Side-chain swaps in a minibinder against a cyclic nucleotide-binding protein

The target, a cyclic nucleotide-binding protein from Alphaproteobacteria, has this sequence: MDFEGQIEAIRAIFRCDRQPAESLARVLMPQRLFAKDILARQGEPSYNCWLVIEGALRVETYGLEGQRQQVAQHGPGEFFGAYPTASVHRAEISALFDCQLLCAEAGKIAELVAGDVQIAAGMARLLARQLDRALDRMVTRITYSAAGRVYAELVALADGRDRIVPSPRVTMLALGANTTRETASRAIATLIRRGIISRDDEQLIIHAPRMLAELIC

The starting design is a 65-residue minibinder of three helices: MSREAEDELFDLKAKLEDIIERLENGGRLTDDDVEFLEEVARLMSVTGDSDYSTRELERLFERVS

Predicted structure:
């Protein structure tokens, strides 16, 4: 990603003029990840913050019994990491897809936010969007089981039709349903086994939409 | 999630929106604004799980109760 591309991405995310975006671009360094790359390991010192330009990251913790659990995901326009000062990574962060990130020392971004009204307003706007997404995930987890959230995502993608074109990838369904790929895969396999849906590379067909809707719990 | 917890989370969003509106209308950025943004950014940091982000929000609710 070149400097002009960074400025345009920052302007879109922060909704600010070019000069504030240039200030951010001078402290943010491009960082590319490939799918499955590990950005950070649980327990490591954390000095940096990140802005996601493209791709998605998975956040996983190891429980007391050694089990891994996906606990969050980050997508485009999201900010995460140490802020305003150094911290410790409490989870492993890895790329779900190829990612384009911008990375900076936490203190450098904090200085810009404190010193520039447009950058501060942009940060507030960005955080409000992330808060909205976090609140939606909380409500969804309270209301529906993990499988139920996948079923709800299928209903939403179909948008009143009997099929989804093109066929949704399992990782997209997992992201939309705020769950793991493994859980989404099992949910899909269950629906196929019961004859409620079928799919191929071109489309996913919902054969029993009322049954699918009744499974949302 | 209790109704009080939802109200507190809504209040956080409303305060962010108030800051945005004030700054967009030529208002001044205050030290209190900066501290609030830092607090929200820390809470929205997902170096833990999605339950961790939920726990951070619940702890904030607990602190304001």
């Amino acid at each position: 990603m070149d400097f002009e591309g960074q400025i345009e991405a920052i302007r879109a995310i922060f909704r600010c003029d070019r000069q504030p975006a240039e200030s951010l671009a001078r402290v943010l360094m491009p960082q590319r990840l490939f799918a499955k790359d590990i950005l950070a390991r649980q327990g490591e010192p954390s000095y940096n913050c990140w802005l996601v330009i493209e791709g998605a990251l998975r956040v996983e913790t190891y429980g007391l019994e050694g089990q891994r659990q996906q606990v969050a995901q980050h997508g485009p326009g999201e900010f995460f990491g140490a802020y305003p000062t150094a911290s410790v990574h409490r989870a492993e962060i890895s790329a779900l897809f190829d990612c384009q990130l911008l990375c900076a020392e936490a203190g450098k971004i904090a200085e810009l936010v404190a010193g520039d009204v447009q950058i501060a307003a942009g940060m507030a706007r960005l955080l409000a969007r992330q808060l909205d997404r976090a609140l939606d995930r909380m409500v969804t987890r309270i209301t529906y089981s993990a499988a139920g959230r996948v079923y709800a995502e299928l209903v939403a993608l179909a948008d009143g039709r009997d099929r989804i074109v093109p066929s949704p990838r399992v990782t997209m369904l997992a992201l939309g349903a705020n769950t793991t790929r493994e859980t989404a895969s099992r949910a899909i396999a269950t629906l196929i086994r019961r004859g409620i849906i079928s799919r191929d590379d071109e489309q996913l067909i919902i054969h029993a939409p009322r049954m699918l809707a009744e499974l949302i719990c | 999630m209790s109704r009080e917890a939802e109200d507190e989370l809504f209040d956080l969003k409303a305060k962010l929106e108030d800051i945005i509106e004030r700054l967009e209308n030529g208002g001044r950025l205050t030290d209190d604004d900066v501290e609030f943004l830092e607090e929200v950014a820390r809470l929205m940091s997902v170096t833990g799980d999605s339950d961790y982000s939920t726990r951070e929000l619940e702890r904030l609710f607990e602190r304001v109760s």

The site follows a helical stretch of the target from Ala110 to Ile142, where alanines, leucines and other nonpolar residues lie among charged ones such as Arg125 and Asp132. Beside it are strands and loops bearing Val71, His74, Tyr83, Pro84 and Arg90. The binder starts with its first two helices against this surface. Every swap is in the binder, and each mutant is compared with the parent, the best design up to that point. All structures and outcomes are computed, and none has been confirmed by experiment.

1. Glu24Arg with Leu37Val sends computed binding sharply down. In helix 1, Glu24 forms a salt bridge with target Arg125, whereas arginine sets one positive charge beside another. In helix 2, the shorter Val37 meets target Met123 but gives up the leucine's contacts with Ala120 and Ala124. Repulsion and poorer filling are both plausible causes, and the starting design remains the parent.

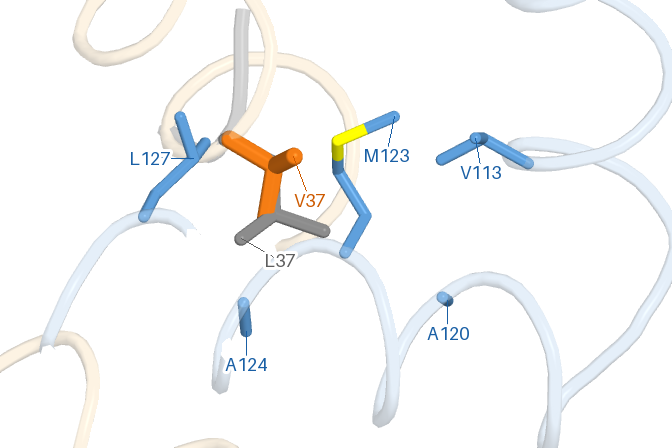
Leu37Val near target Ala120, Met123 and Ala124, with the old side chain gray, the new one orange and target residues blue. Each close-up shows one of several predicted models, with close polar atoms joined by dashes; some don't hold up in repeat predictions, and the text doesn't count them.

2. Glu24Tyr and Val34Leu leave computed binding about level. Tyr24 abandons the salt bridge to target Arg125 and finds no lasting partner, while Leu34, in helix 2, adds target Val113 to the existing Ala114 contact. The pose also shifts. Either the bridge is dispensable or the new contacts offset its loss. Neither swap is kept.

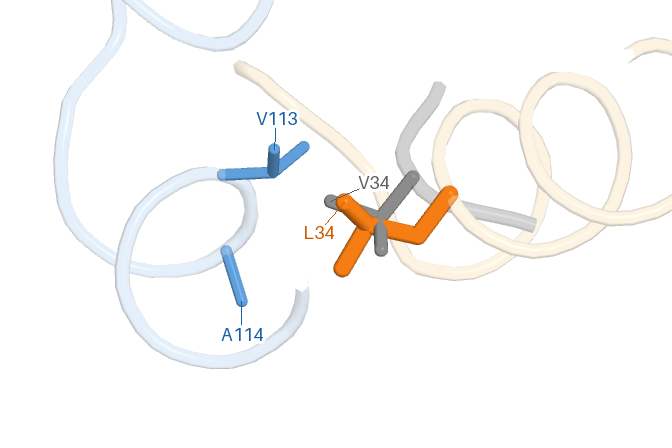
Val34Leu beside target Val113 and Ala114.

3. With Leu12Met and Leu23Phe, both in helix 1, computed binding drops steeply, and the mutant cannot be placed reliably on the target. The parent's Leu12 only grazes target Leu131, but Leu23 nestles against Val117, Ala120 and Ala121. A rigid aromatic ring may be too bulky there, although the methionine cannot be cleared of blame. The parent stands.

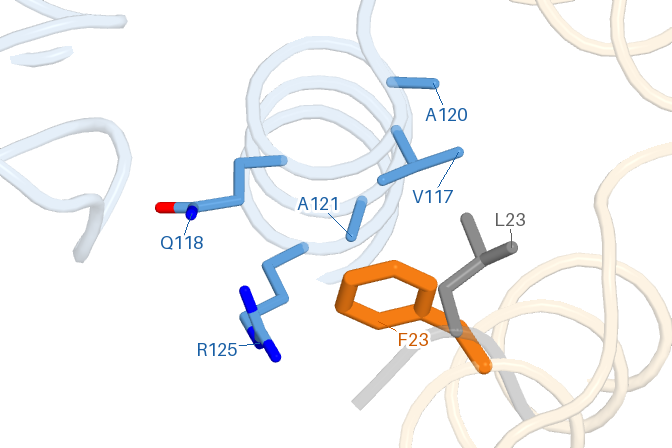
Leu23Phe among target Val117, Ala120 and Ala121.

4. Gly48Glu, Asp49Ser and Asp51Asn make little difference to computed binding. At the end of helix 2, Glu48 gains a hydrogen bond to target His74 but approaches the similarly charged Glu78, effects that may cancel. Ser49 and, in the following loop, Asn51 make only glancing contacts, both near target Val71. The swaps are not retained.

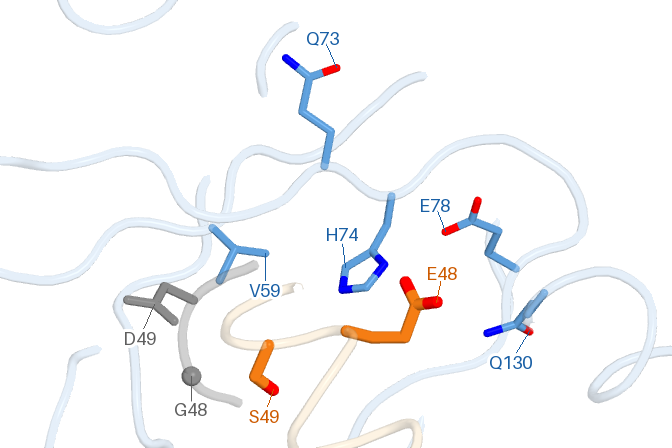
Gly48Glu and Asp49Ser near target Val59, His74 and Glu78, with the old binder laid onto the new pose.

5. Computed binding goes up with Phe10Tyr and Asp49Ser. Neither original residue has a steady partner. In a shifted pose, Tyr10 of helix 1 rests on target Leu135, and Ser49 hydrogen-bonds to the backbone of target Val71, partly through its own backbone. A small neutral residue may approach this strand more easily than aspartate, but the serine brings no net gain in mutant 4, so its share is uncertain. This mutant becomes the parent.

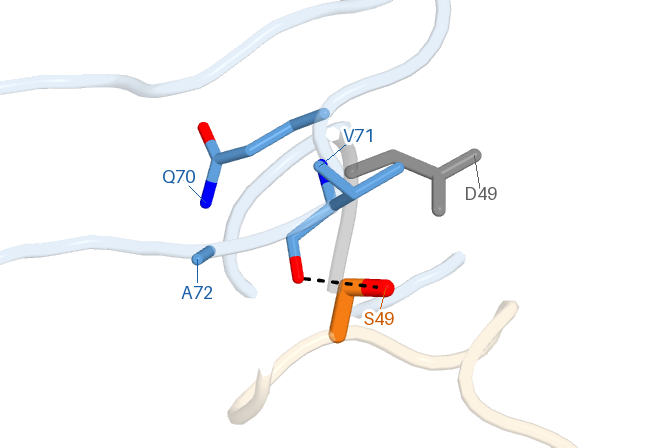
Asp49Ser beside target Gln70, Val71 and Ala72, with the old binder laid onto the new pose.

6. Combining Glu6Ala, Glu38Met and Ser45Arg lowers computed binding greatly. Ala6, in helix 1, keeps only a faint contact with target Leu135. In helix 2, Met38 retains target Pro84 but loses Tyr83, and Arg45 trades the serine's hydrogen bond to the backbone of target Gly81 for one to the backbone of Tyr83. The pose moves, perhaps because the long arginine crowds this loop. All three swaps are dropped.

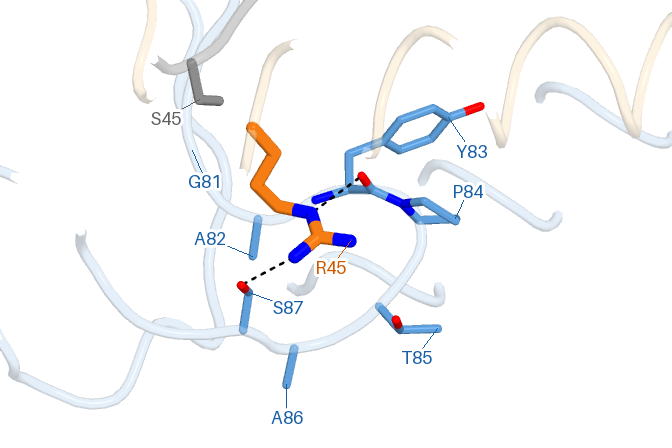
Ser45Arg against the target loop that includes Gly81, Tyr83 and Pro84.

7. Leu12Val plus Thr47Ile has no clear effect on computed binding. Val12 sits more firmly against target Leu131 than the leucine does, and Ile47, in helix 2, reaches target Ala134 where threonine only skims Val71 and Ala72. The contacts do not explain why this extra nonpolar packing earns nothing. The parent is unchanged.

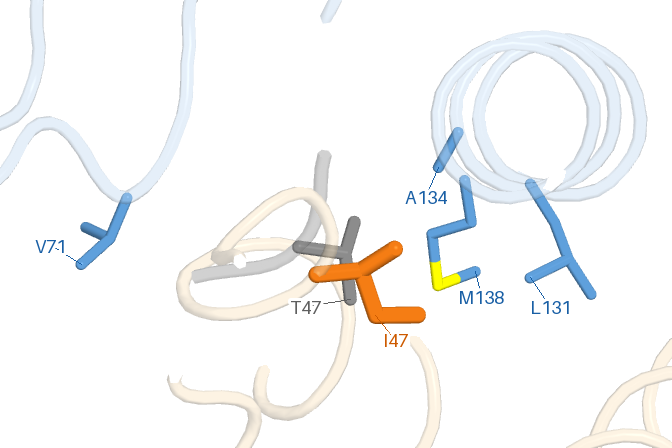
Thr47Ile near target Val71, Leu131, Ala134 and Met138.

8. Leu16Tyr together with Met44Asp brings computed binding far down and leaves no dependable model of the complex. In the parent, Leu16 of helix 1 covers target Ala124, Leu127 and Ala128, while Met44 of helix 2 lies against Gln130 and Leu131. A bulky polar ring and a carboxylate both seem ill suited to this largely nonpolar middle of the site, and either could account for the loss. Both are discarded.

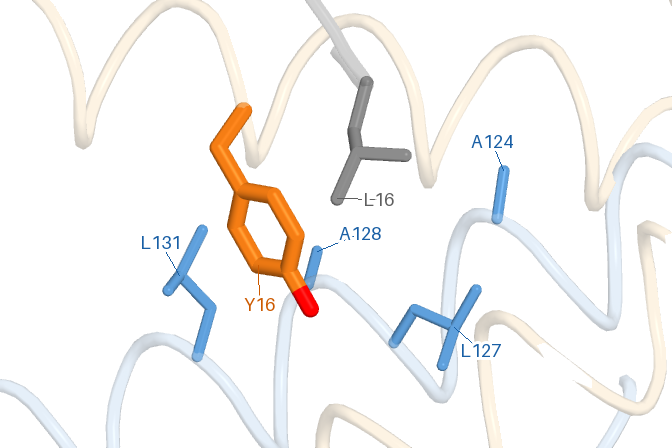
Leu16Tyr near target Ala124, Leu127, Ala128 and Leu131, with the mutant laid onto the parent's pose.

9. Three swaps in helix 1, Glu6Phe, Lys13Leu and Ile20Ala, raise computed binding. Phe6 spreads over target Leu135, Met138, Val139 and Ile142, a greasy patch that glutamate hardly engages. Leu13 forfeits the lysine's salt bridge to target Asp132, but stays against that residue and Leu131 and adds Ala128. Ala20 keeps target Arg125 and releases Ala124. Better nonpolar coverage probably outweighs the lost charge pair, though no swap is tested alone. All three pass into the new parent.

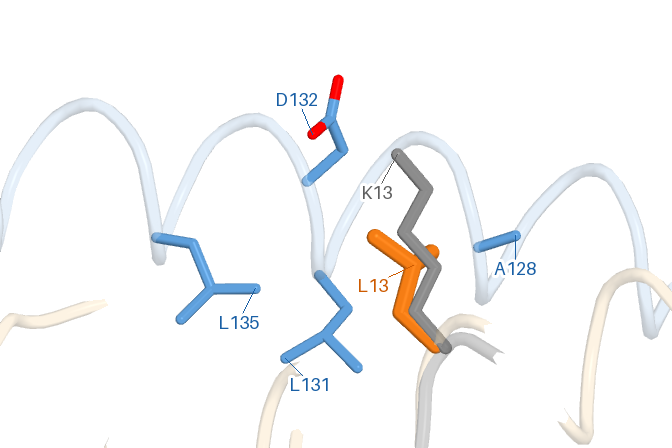
Lys13Leu facing target Ala128, Leu131, Asp132 and Leu135.

10. For Met1Phe with Val34Tyr, computed binding falls a long way, and the binder's position becomes uncertain. In the parent, the terminal Met1 touches target Met138 and Val34 touches Ala114. Leucine is accommodated at position 34 in mutant 2, so tyrosine may exceed the room available, but the phenylalanine could also be responsible. Neither goes forward.

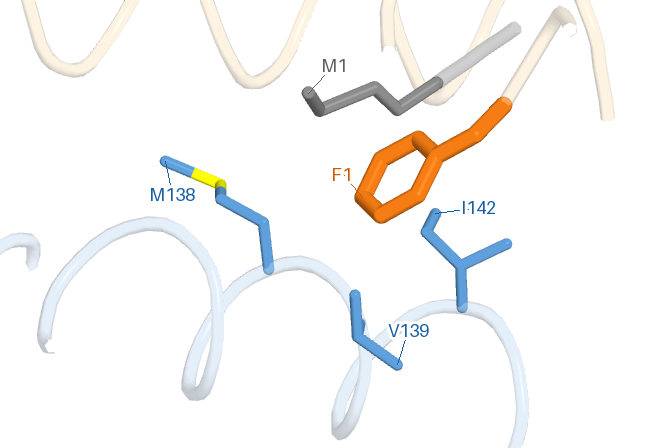
Met1Phe near target Met138, Val139 and Ile142.

11. Leu37Ile, Thr47Leu and Ser50Gly move computed binding up. Ile37 holds target Ala120 and Ala124 and adds Met123. Since the valine of mutant 1 reaches only Met123, a branched side chain seems to need isoleucine's extra carbon to span this patch. Leu47 has no consistent partner, and Gly50, in the loop after helix 2, just brushes target Val71. Elsewhere, binder Leu16 regains target Ala124 and binder Arg42 meets target Pro84, so the benefit may be distributed. The three swaps are carried forward.

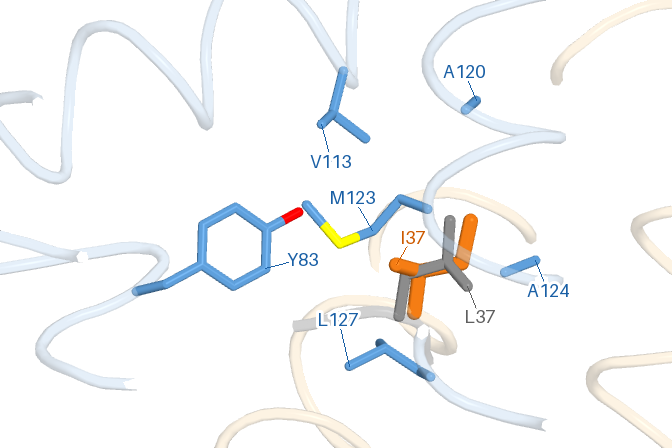
Leu37Ile among target Ala120, Met123, Ala124 and Leu127.

12. After Phe6Trp, Ser49Tyr and Gly50Tyr, computed binding is essentially unchanged. Trp6 covers the same patch as phenylalanine and recovers target Val139, which the current parent has lost. Tyr49 leans on target Arg90 without the hydrogen bond that Ser49 now makes to it, and Tyr50 finds no stable contact. Binder Asp51 and Glu56 also lose their polar links to Arg90, which may offset any gain from the larger rings. The parent stays.

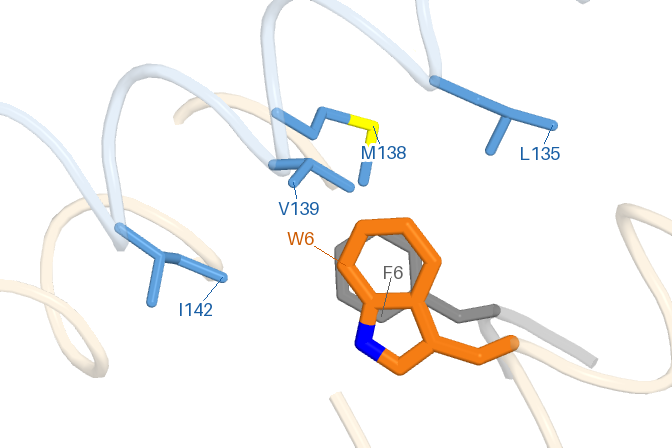
Phe6Trp over target Leu135, Met138, Val139 and Ile142.

13. Gly48Glu and Asp51Asn lift computed binding. Where glycine offers only slight contacts, Glu48 lies against target His74 and hydrogen-bonds to Gln130, despite the nearby charge of Glu78. Asn51 keeps the backbone hydrogen bond to target Arg90, adds a bond to that residue's backbone, and fits against both it and Thr61. The same residues give no gain in mutant 4, so their value appears to depend on the intervening swaps and the pose. This mutant takes over as parent.

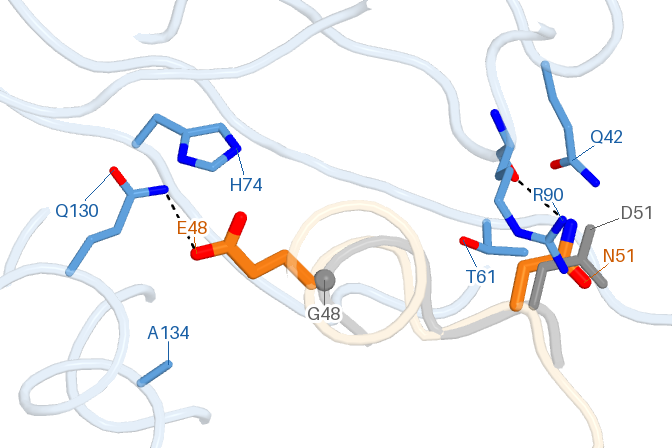
Gly48Glu and Asp51Asn near target Thr61, His74, Arg90 and Gln130.

14. Computed binding goes down with Leu12Ala, Leu16Ile and Gly27Asp. Ala12 stays at the fringe of target Leu131, and Asp27, in the loop after helix 1, at the fringe of Val117. The clearer change is that Ile16 keeps target Ala124 and Ala128 but loses Leu127, as does binder Met44. Leucine's shape may fit this spot better, although replacing the flexible loop glycine could also carry a cost. The swaps are set aside.

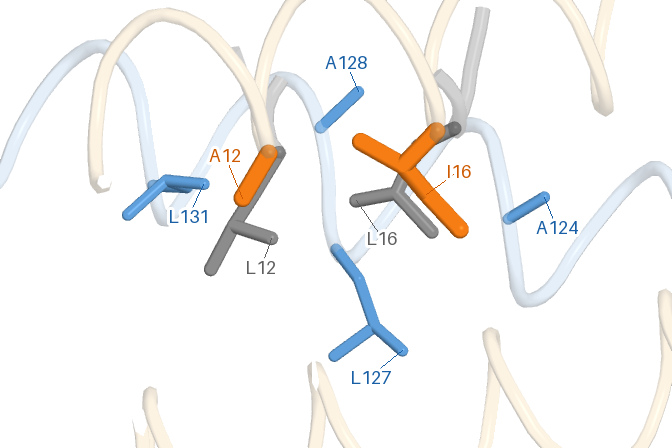
Leu16Ile and Leu12Ala near target Ala124, Leu127, Ala128 and Leu131.

15. Leu12Ala paired with Glu39Asn keeps computed binding near the parent's level. Ala12 gives up a marginal contact with target Leu131, and position 39, in helix 2, has no regular partner before or after. This suggests that the loss in mutant 14 comes from Leu16Ile or Gly27Asp. Neither of the present swaps is adopted.

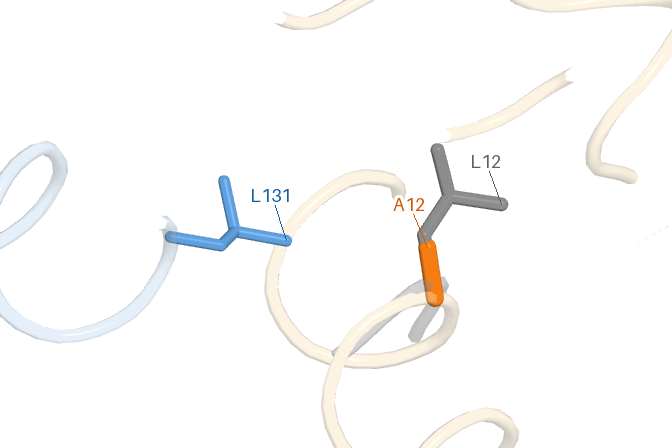
Leu12Ala beside target Leu131.

16. Glu17Lys and Thr54Asp produce no appreciable change in computed binding. In helix 1, Glu17 only skirts target Arg125 and Ala128, and lysine keeps just the slight Ala128 contact. Position 54, in helix 3, makes no sustained contact in either form. Charge seems to matter little at these peripheral positions, and the parent is retained.

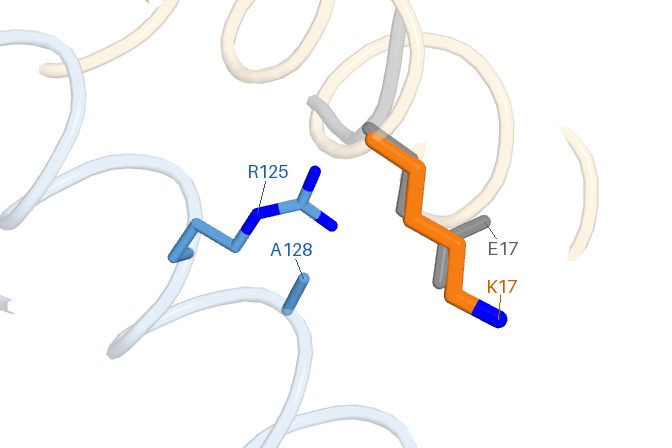
Glu17Lys near target Arg125 and Ala128.

17. Met1Glu with Leu29Val takes computed binding down. Glu1 loses the methionine's contact with target Met138. In the loop between helices 1 and 2, Val29 still meets target Val117 and Ala120 but falls short of Ala114, and binder Ile37 slips off target Ala120 and Met123. Thinner nonpolar coverage at either end of the site could explain the decline. Both swaps are rejected.

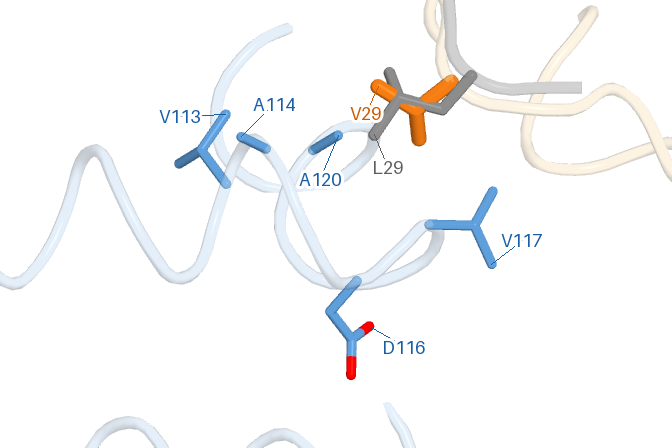
Leu29Val near target Ala114, Val117 and Ala120.

The best design is mutant 13, which accumulates the swaps of mutants 5, 9, 11 and 13. Its computed binding is far above that of the starting design, and its interface is predicted with confidence. Its sequence is: MSREAFDELYDLLAKLEDIAERLENGGRLTDDDVEFIEEVARLMSVLESGNYSTRELERLFERVS

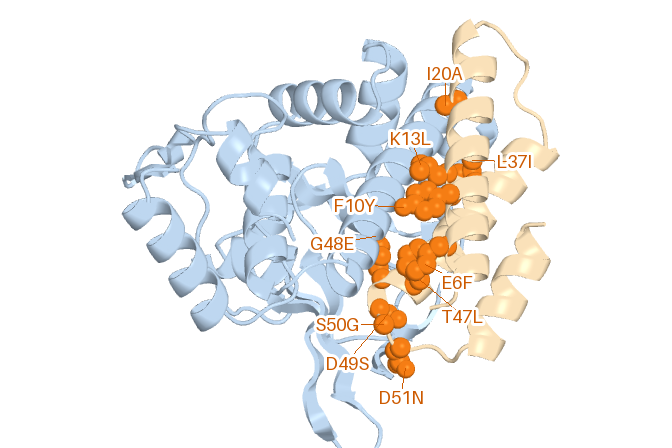
The whole final complex, with the target pale blue, the binder pale orange and side chains that differ from the start as orange spheres.

The predictions favor a continuous nonpolar face along the target's helical stretch, though grouped swaps make each preference an inference. Binder Leu16, Ile37 and Met44 cover the middle, from target Ala120 to Leu131, and Leu23, Leu29 and Val34 cover the end around Ala114 and Val117. These positions appear to need medium-sized aliphatic side chains of matching shape. Toward target Leu135 and Met138 there is room for aromatic rings at binder positions 6 and 10, supported by Met1 and Leu13.

Beside the target's strands and loops, the predictions favor polar residues: Glu38 and a small Ser45 by the Tyr83 loop, Glu48 toward His74 and Gln130, and Ser49 and Asn51 by Thr61 and Arg90. The starting salt bridges to target Arg125 and Asp132 can each be given up without net computed loss when other contacts improve, and binder positions 12, 17, 39 and 54 appear to contribute little.

The changes to avoid are those that accompany predicted losses: aromatic rings at binder positions 1, 16, 23 or 34, a carboxylate at 1 or 44, and arginine at 24 or 45. Subtler changes are also suspect, namely shortening position 29 or 37 to valine, exchanging Leu16 for isoleucine, and replacing Gly27 with aspartate.